Nanobody mutations against a Bacillaceae HMA domain-containing protein

The target is an HMA domain-containing protein from Bacillaceae.

Target sequence: MEDAVIVIKNMQNQADADRVMGALEDVWGVLQVQVDLSQNRARLTFDNRMAQLQDFERKLLDNGYEVASGSMEQ

Starting nanobody, with both chains numbered sequentially: QVQLVESGGGSVQAGGSLRLSCVASGDILSIKMVGWFRQAPGKEREGVAALRLRSGTTYYADSVKGRFTVSLDNAKNTVYLQMNSLKPEDTALYYCAAKIIILLSTTTSIAYFYWGQGTQVTVSA

Predicted structure:
């Protein structure tokens, strides 16, 4: 089980936060999603046997969100 | 509660095809996503393909894109995984799984998985 943080540059309001949460929930192997709109961050818990950080980053990019190297806080 | 039963595994030569089936029963209206994981001997379990029930949107691991197709037959509550152009590295125990989402708060959700027993796929060179 791993934790990671992703910084989302273009998350402006609660509608964006809801979309980000939904997009991350759609990563097949995710275990927990926490979205912090005030810090432009999402915190993830996942089983690295079932998902990788790249799966979450791709999901956000596919939904039109720009991500930063937030994984450095892992 | 959700029960999942897989079938369709077997042995095939490289380049061949197999279709896996997963029949779901129980509280199936609560399921957000259904799909497949696999685990090869000595390796970590990895996600293969999934389908979001509300929209029908599909998701694939990069290693299987263009070769595998996940689909749903609502009338039979059955999820399929069509596996084409099989490679020896696709050899694994394939699990059907159903995911639900539990909201802990307005900012936090967790995923819960129901698992099938697995069906073996073996691809020989």

However plausible they seem, the structures and binding effects described here are computed predictions, not measurements.

1. What happens when the binder has valine in place of Leu53 and lysine in place of Ile101? Predicted binding is much weaker, so the starting nanobody remains the working design. Lys101 rests against target Glu25, as isoleucine does, and adds a salt bridge, while position 53 makes no lasting contact either way. These contacts do not explain the loss.

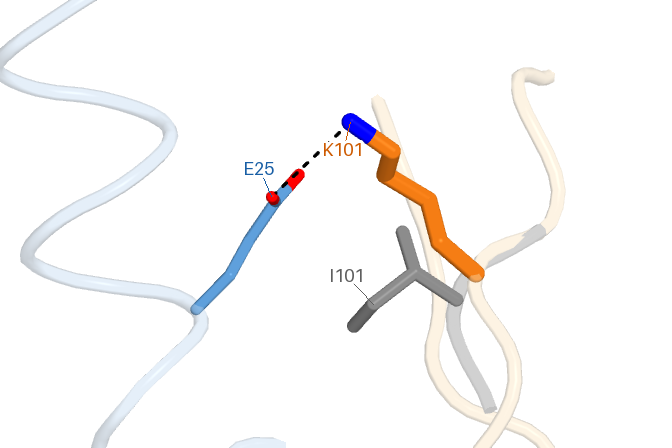
Lysine (orange) in place of Ile101 (gray), with target Glu25 (blue). Throughout, dashed lines are the polar contacts of just the one model drawn; a bond that most other predictions lack is treated as absent in the text.

2. What about leucine in place of Tyr59, arginine in place of Thr108 and leucine in place of Ile110? They are predicted to diminish binding greatly. Leu59 gives up tyrosine's hydrogen bond to target Asp26 and its contact with target Lys59, a plausible cost. Position 108 moves from target Gln32 to Gln34, while position 110 stays against Gln32.

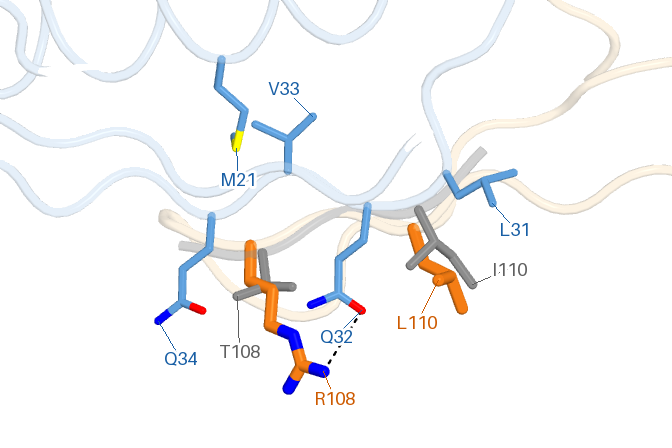
Arginine in place of Thr108 and leucine in place of Ile110, with target Gln32 and Gln34.

3. How does the binder fare with isoleucine in place of Val34 and alanine in place of Phe113? It is expected to be a much weaker binder, and no reliable complex emerges. Val34 only grazes target Trp28, whereas Phe113 lies against target Trp28 and Met50, so removing its ring may leave a hydrophobic gap.

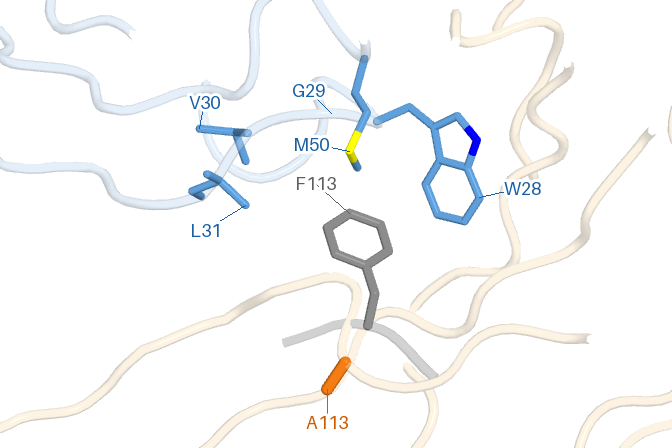
Alanine in place of Phe113, overlaid on the earlier pose, with target Trp28 and Met50.

4. What follows from arginine in place of Gly35, isoleucine in place of Thr108, valine in place of Ala111 and leucine in place of Phe113? Predicted binding is far weaker, and the binder's placement is uncertain. Gly35 sits by target Trp28 and Ala111 pairs with the backbone of target Leu31, so larger residues may crowd both sites.

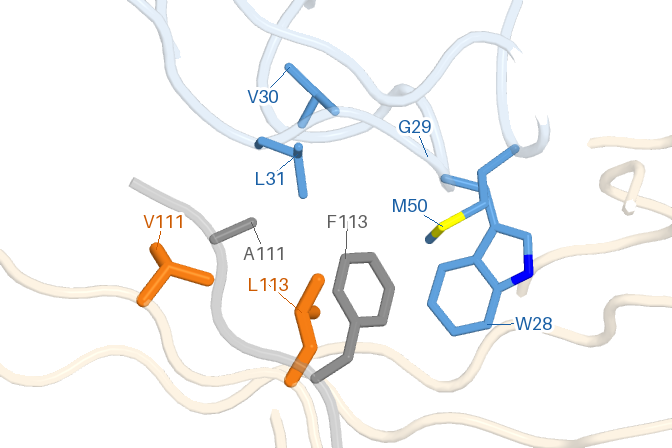
Valine in place of Ala111 and leucine in place of Phe113, overlaid on the earlier pose, with target Trp28 and Leu31.

5. What about histidine in place of Met33, leucine in place of Arg52, glutamine in place of Lys99 and serine in place of Thr106? This round is predicted to diminish binding. The binder shifts, losing Arg52's salt bridge to target Asp26 and Lys99's hydrogen bonds to the target backbone at Glu25 and Val27. New hydrogen bonds from His33 and Gln99 apparently do not compensate.

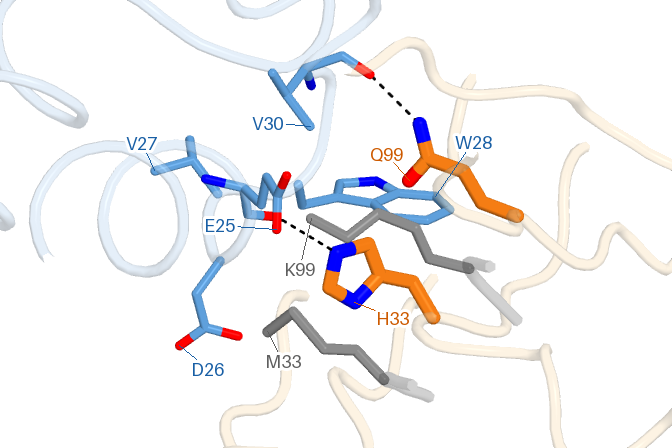
Glutamine in place of Lys99 and histidine in place of Met33, with target Glu25, Trp28 and Val30.

6. What if glutamine in place of Lys99 comes with only leucine in place of Val34? Predicted binding is again weaker. Position 34 still just brushes target Trp28, but Gln99 scarcely reaches the surrounding target loop. Lysine's length and charged tip probably suit the backbone carbonyls there.

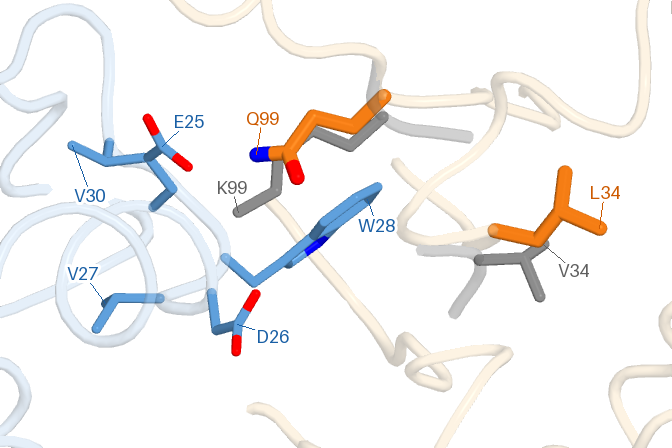
Glutamine in place of Lys99 and leucine in place of Val34, with target Glu25, Val27 and Trp28.

7. How do methionine in place of Ala97 and histidine in place of Ile101 fare? The variant is expected to be a far weaker binder, with no dependable pose. Ala97 sits against target Trp28, where methionine may not fit, though histidine near target Glu25 could also contribute.

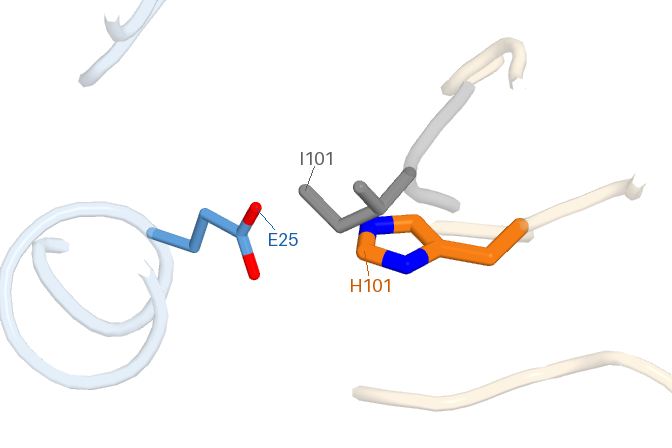
Histidine in place of Ile101, overlaid on the earlier pose, with target Glu25.

8. What comes of isoleucine in place of Met33, aspartate in place of Gly35 and isoleucine in place of Thr108? Predicted binding is much weaker, and the complex cannot be modelled confidently. A charge beside target Trp28 may be costly, as in round 4, but both rounds also share Ile108.

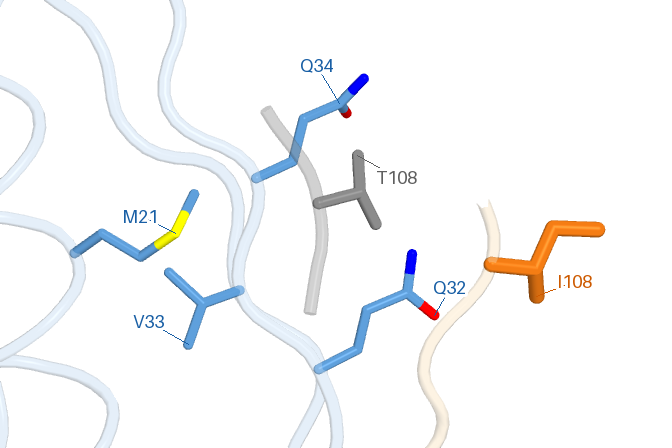
Isoleucine in place of Thr108, overlaid on the earlier pose, with target Gln32 and Gln34.

9. What about phenylalanine in place of Met33, leucine in place of Val34 and arginine in place of Leu103? They are predicted to boost binding, and all three enter the working design. Where Leu103 has no lasting contact, Arg103 in CDR3 meets target Met21 and forms a salt bridge with target Glu25. Phe33 keeps methionine's contacts with target Asp26 and Trp28, and binder Lys32 gains a salt bridge to that aspartate. Positive charge placed here seems to suit the acidic helix.

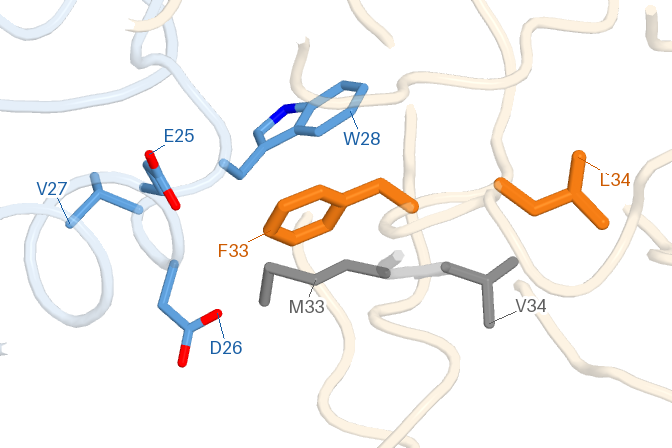
Phenylalanine in place of Met33 and leucine in place of Val34, with target Asp26 and Trp28.

10. What happens with lysine in place of Ile101, serine in place of Thr107 and valine in place of Ile110? Predicted binding is far weaker. Positions 107 and 110 keep their contacts. Lys101 gains a salt bridge to target Glu25, but binder Lys32 loses its hold on target Glu25 and Asp26, perhaps because positive charges compete for this patch.

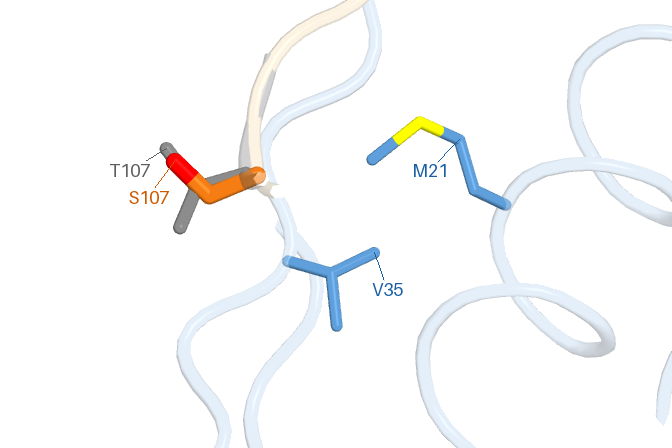
Serine in place of Thr107, with target Met21 and Val35.

11. What if serine in place of Thr107 and valine in place of Ile110 instead accompany aspartate in place of Ser55 and tryptophan in place of Tyr59? The result is expected to be a stronger binder and becomes the working design. Tyr59, in CDR2, by now rests on target Trp28; the larger Trp59 also reaches target Met50 and hydrogen-bonds to its backbone. That may outweigh binder Arg52 trading its salt bridge to target Asp26 for a hydrogen bond. Ser107 and Val110 appear tolerated, pointing to Lys101 as round 10's problem.

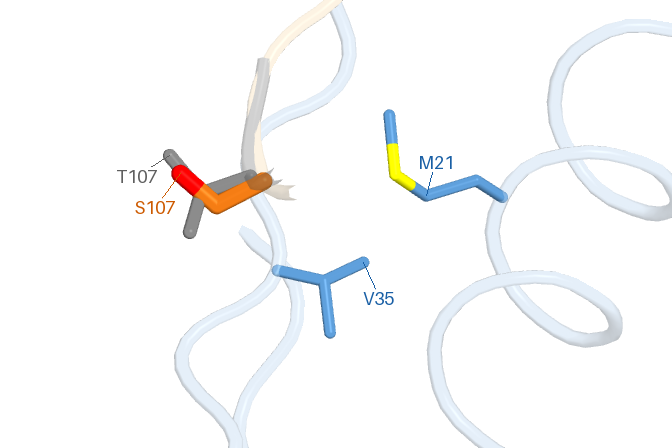
Serine in place of Thr107, with target Met21 and Val35.

12. How about histidine in place of Phe33, tyrosine in place of Trp59 and arginine in place of Lys99? These mutations are predicted to diminish binding sharply. All three positions still touch target Trp28, but His33 loses target Asp26 and Tyr59 loses target Met50, while Arg99 redirects a hydrogen bond to the backbone of target Glu25. The smaller rings may cover this surface less well.

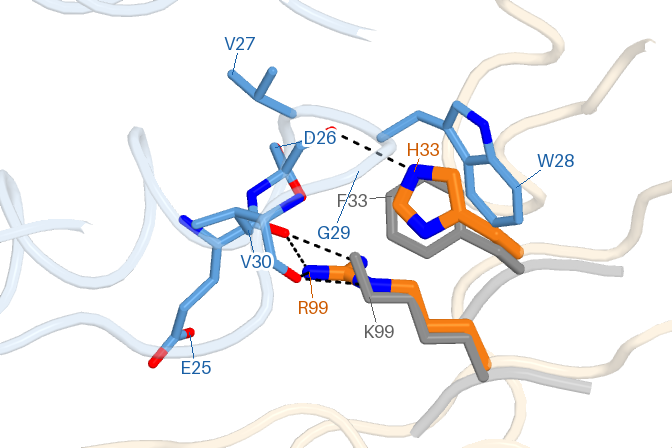
Arginine in place of Lys99 and histidine in place of Phe33, with target Glu25, Asp26 and Trp28.

13. What do asparagine in place of Arg52 and tyrosine in place of Ile101 do? Predicted binding is stronger, and both join the working design. Tyr101 keeps the contact with target Glu25, hydrogen-bonds to its backbone and reaches target Val30. Neutral Asn52 hydrogen-bonds to target Asp26 without arginine's likely repulsion from target Lys59. Either mutation could account for the gain.

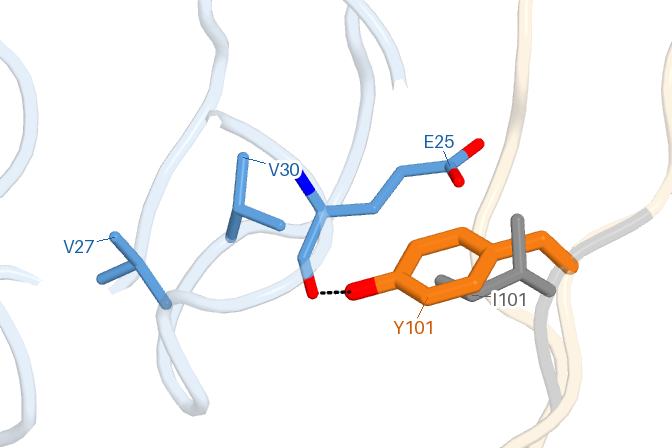
Tyrosine in place of Ile101, with target Glu25, Val27 and Val30.

14. What follows from leucine in place of Phe33 and aspartate in place of Ser107? The variant is expected to be a much weaker binder. Leu33 loses target Asp26, and binder Phe113 leaves target Trp28. Asp107 keeps its backbone pairing with target Val35, but neighboring binder Thr106 loses its hydrogen bond to target Gln14, so both mutations may contribute.

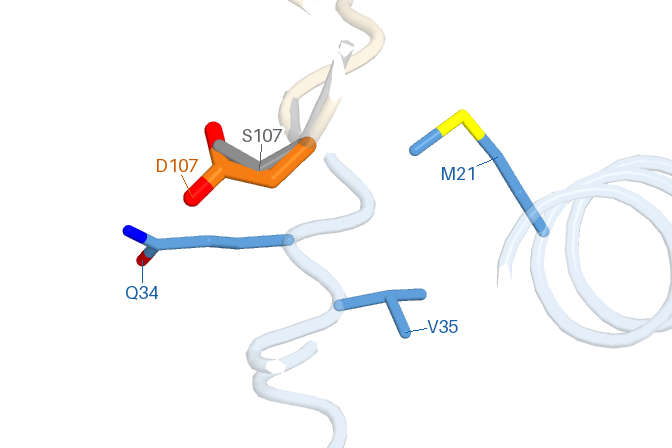
Aspartate in place of Ser107, with target Met21, Gln34 and Val35.

15. How do proline in place of Thr106 and isoleucine in place of Val110 fare? They are predicted to diminish binding. Pro106 preserves the backbone hydrogen bond to target Gln14, while Ile110 only skims target Gln32, which valine sits against. Rigid proline may subtly reshape CDR3.

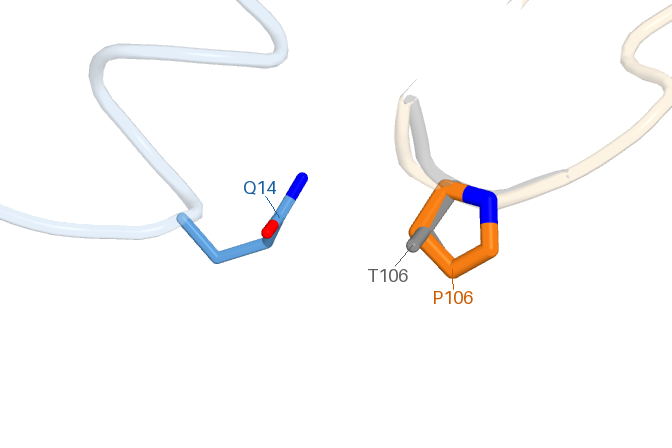
Proline in place of Thr106, with target Gln14.

16. What about leucine in place of Asn52, arginine in place of Trp59, proline in place of Val110 and glycine in place of Ala111? Predicted binding is far weaker, with no trustworthy pose. The mutations remove a hydrogen-bond partner for target Asp26 and a ring against target Trp28 and Met50. Proline and glycine may also unsettle the backbone pairing at target Leu31.

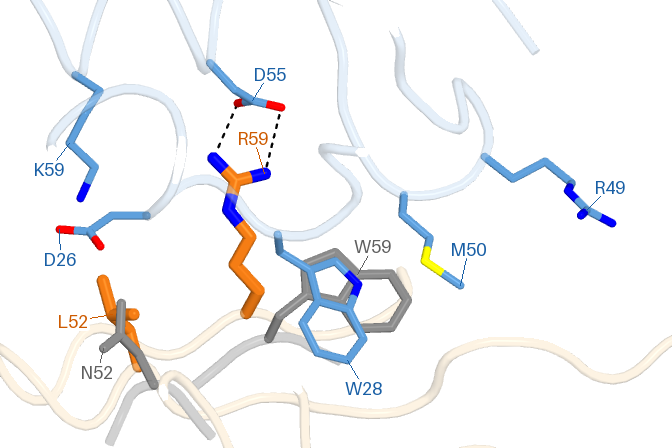
Arginine in place of Trp59 and leucine in place of Asn52, with target Asp26, Trp28 and Met50.

17. What comes of leucine in place of Phe33, phenylalanine in place of Tyr101 and asparagine in place of Thr106? A weaker binder is expected. Lacking a hydroxyl, Phe101 loses the hydrogen bond to the backbone of target Glu25. Leu33 again loses target Asp26, and binder Phe37 and Lys99 slip off target Trp28, so the cost may be shared.

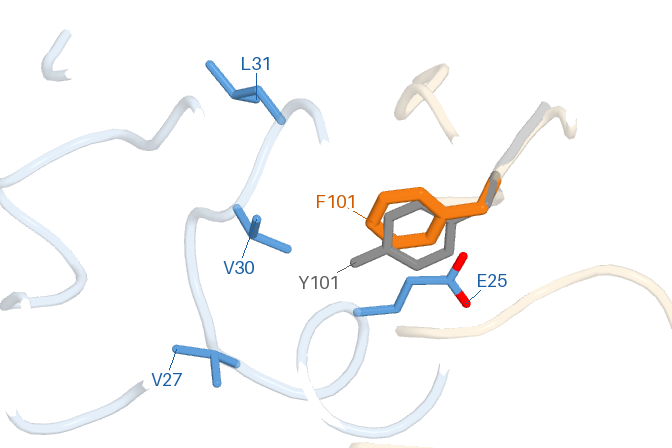
Phenylalanine in place of Tyr101, with target Glu25 and Val30.

18. What happens with lysine in place of Phe33 and tyrosine in place of Thr108? The pair is predicted to diminish binding greatly. Both add hydrogen bonds, to target Asp26 and Gln32 respectively, while binder Tyr101 loses target Val30. The contacts hardly explain so large a drop, though burying lysine's charge beside target Trp28 might.

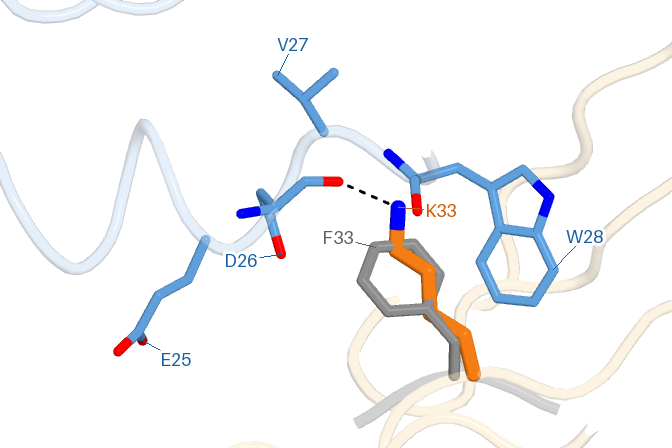
Lysine in place of Phe33, with target Asp26 and Trp28.

19. How about asparagine in place of Thr106, arginine in place of Ser109 and lysine in place of Val110? Predicted binding is essentially unchanged, and the working design stays. Arg109 replaces serine's hydrogen bond to target Glu25 with a salt bridge, but Asn106 leaves target Gln14 and Lys110 only grazes target Gln32. Gains and losses may cancel.

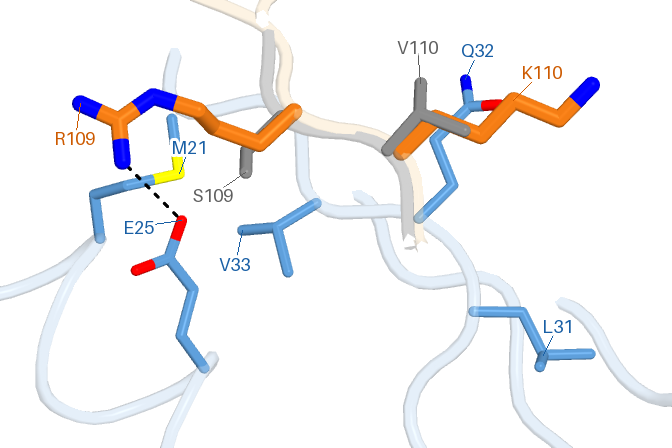
Arginine in place of Ser109 and lysine in place of Val110, with target Glu25 and Gln32.

The best design carries the mutations of rounds 9, 11 and 13. Its interface is confidently modelled, and it is expected to be a much stronger binder than the starting nanobody.

Final sequence: QVQLVESGGGSVQAGGSLRLSCVASGDILSIKFLGWFRQAPGKEREGVAALNLRDGTTWYADSVKGRFTVSLDNAKNTVYLQMNSLKPEDTALYYCAAKIYIRLSTSTSVAYFYWGQGTQVTVSA

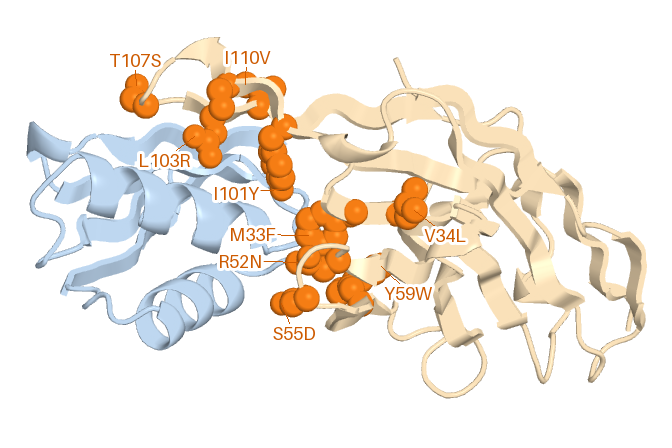
The final complex, with the target pale blue, the binder pale orange and the mutated side chains as orange spheres.

The predictions favor an aromatic pocket around target Trp28, built from binder Phe33, Phe37, Trp59 and Phe113, with small residues at 35, 50 and 97 and Lys99 bonding to the target loop's backbone. Along the target's helix, they favor hydrogen-bond donors for Glu25 and Asp26, supplied by binder Asn52, Tyr101 and Ser109. Binder Arg54 adds a salt bridge to target Asp26, and binder Arg103 lies against target Met21. They also favor keeping the backbones of binder Ser107, Ser109 and Ala111 paired with the target strand at Val35, Val33 and Leu31.

The predictions argue against smaller side chains at binder positions 33, 59 and 113, bulk or charge at 35, bulk at 97, replacing Lys99, and lysine at 33 or 101, even where it adds a polar contact. Because every round combines mutations, these preferences for individual positions remain inferences.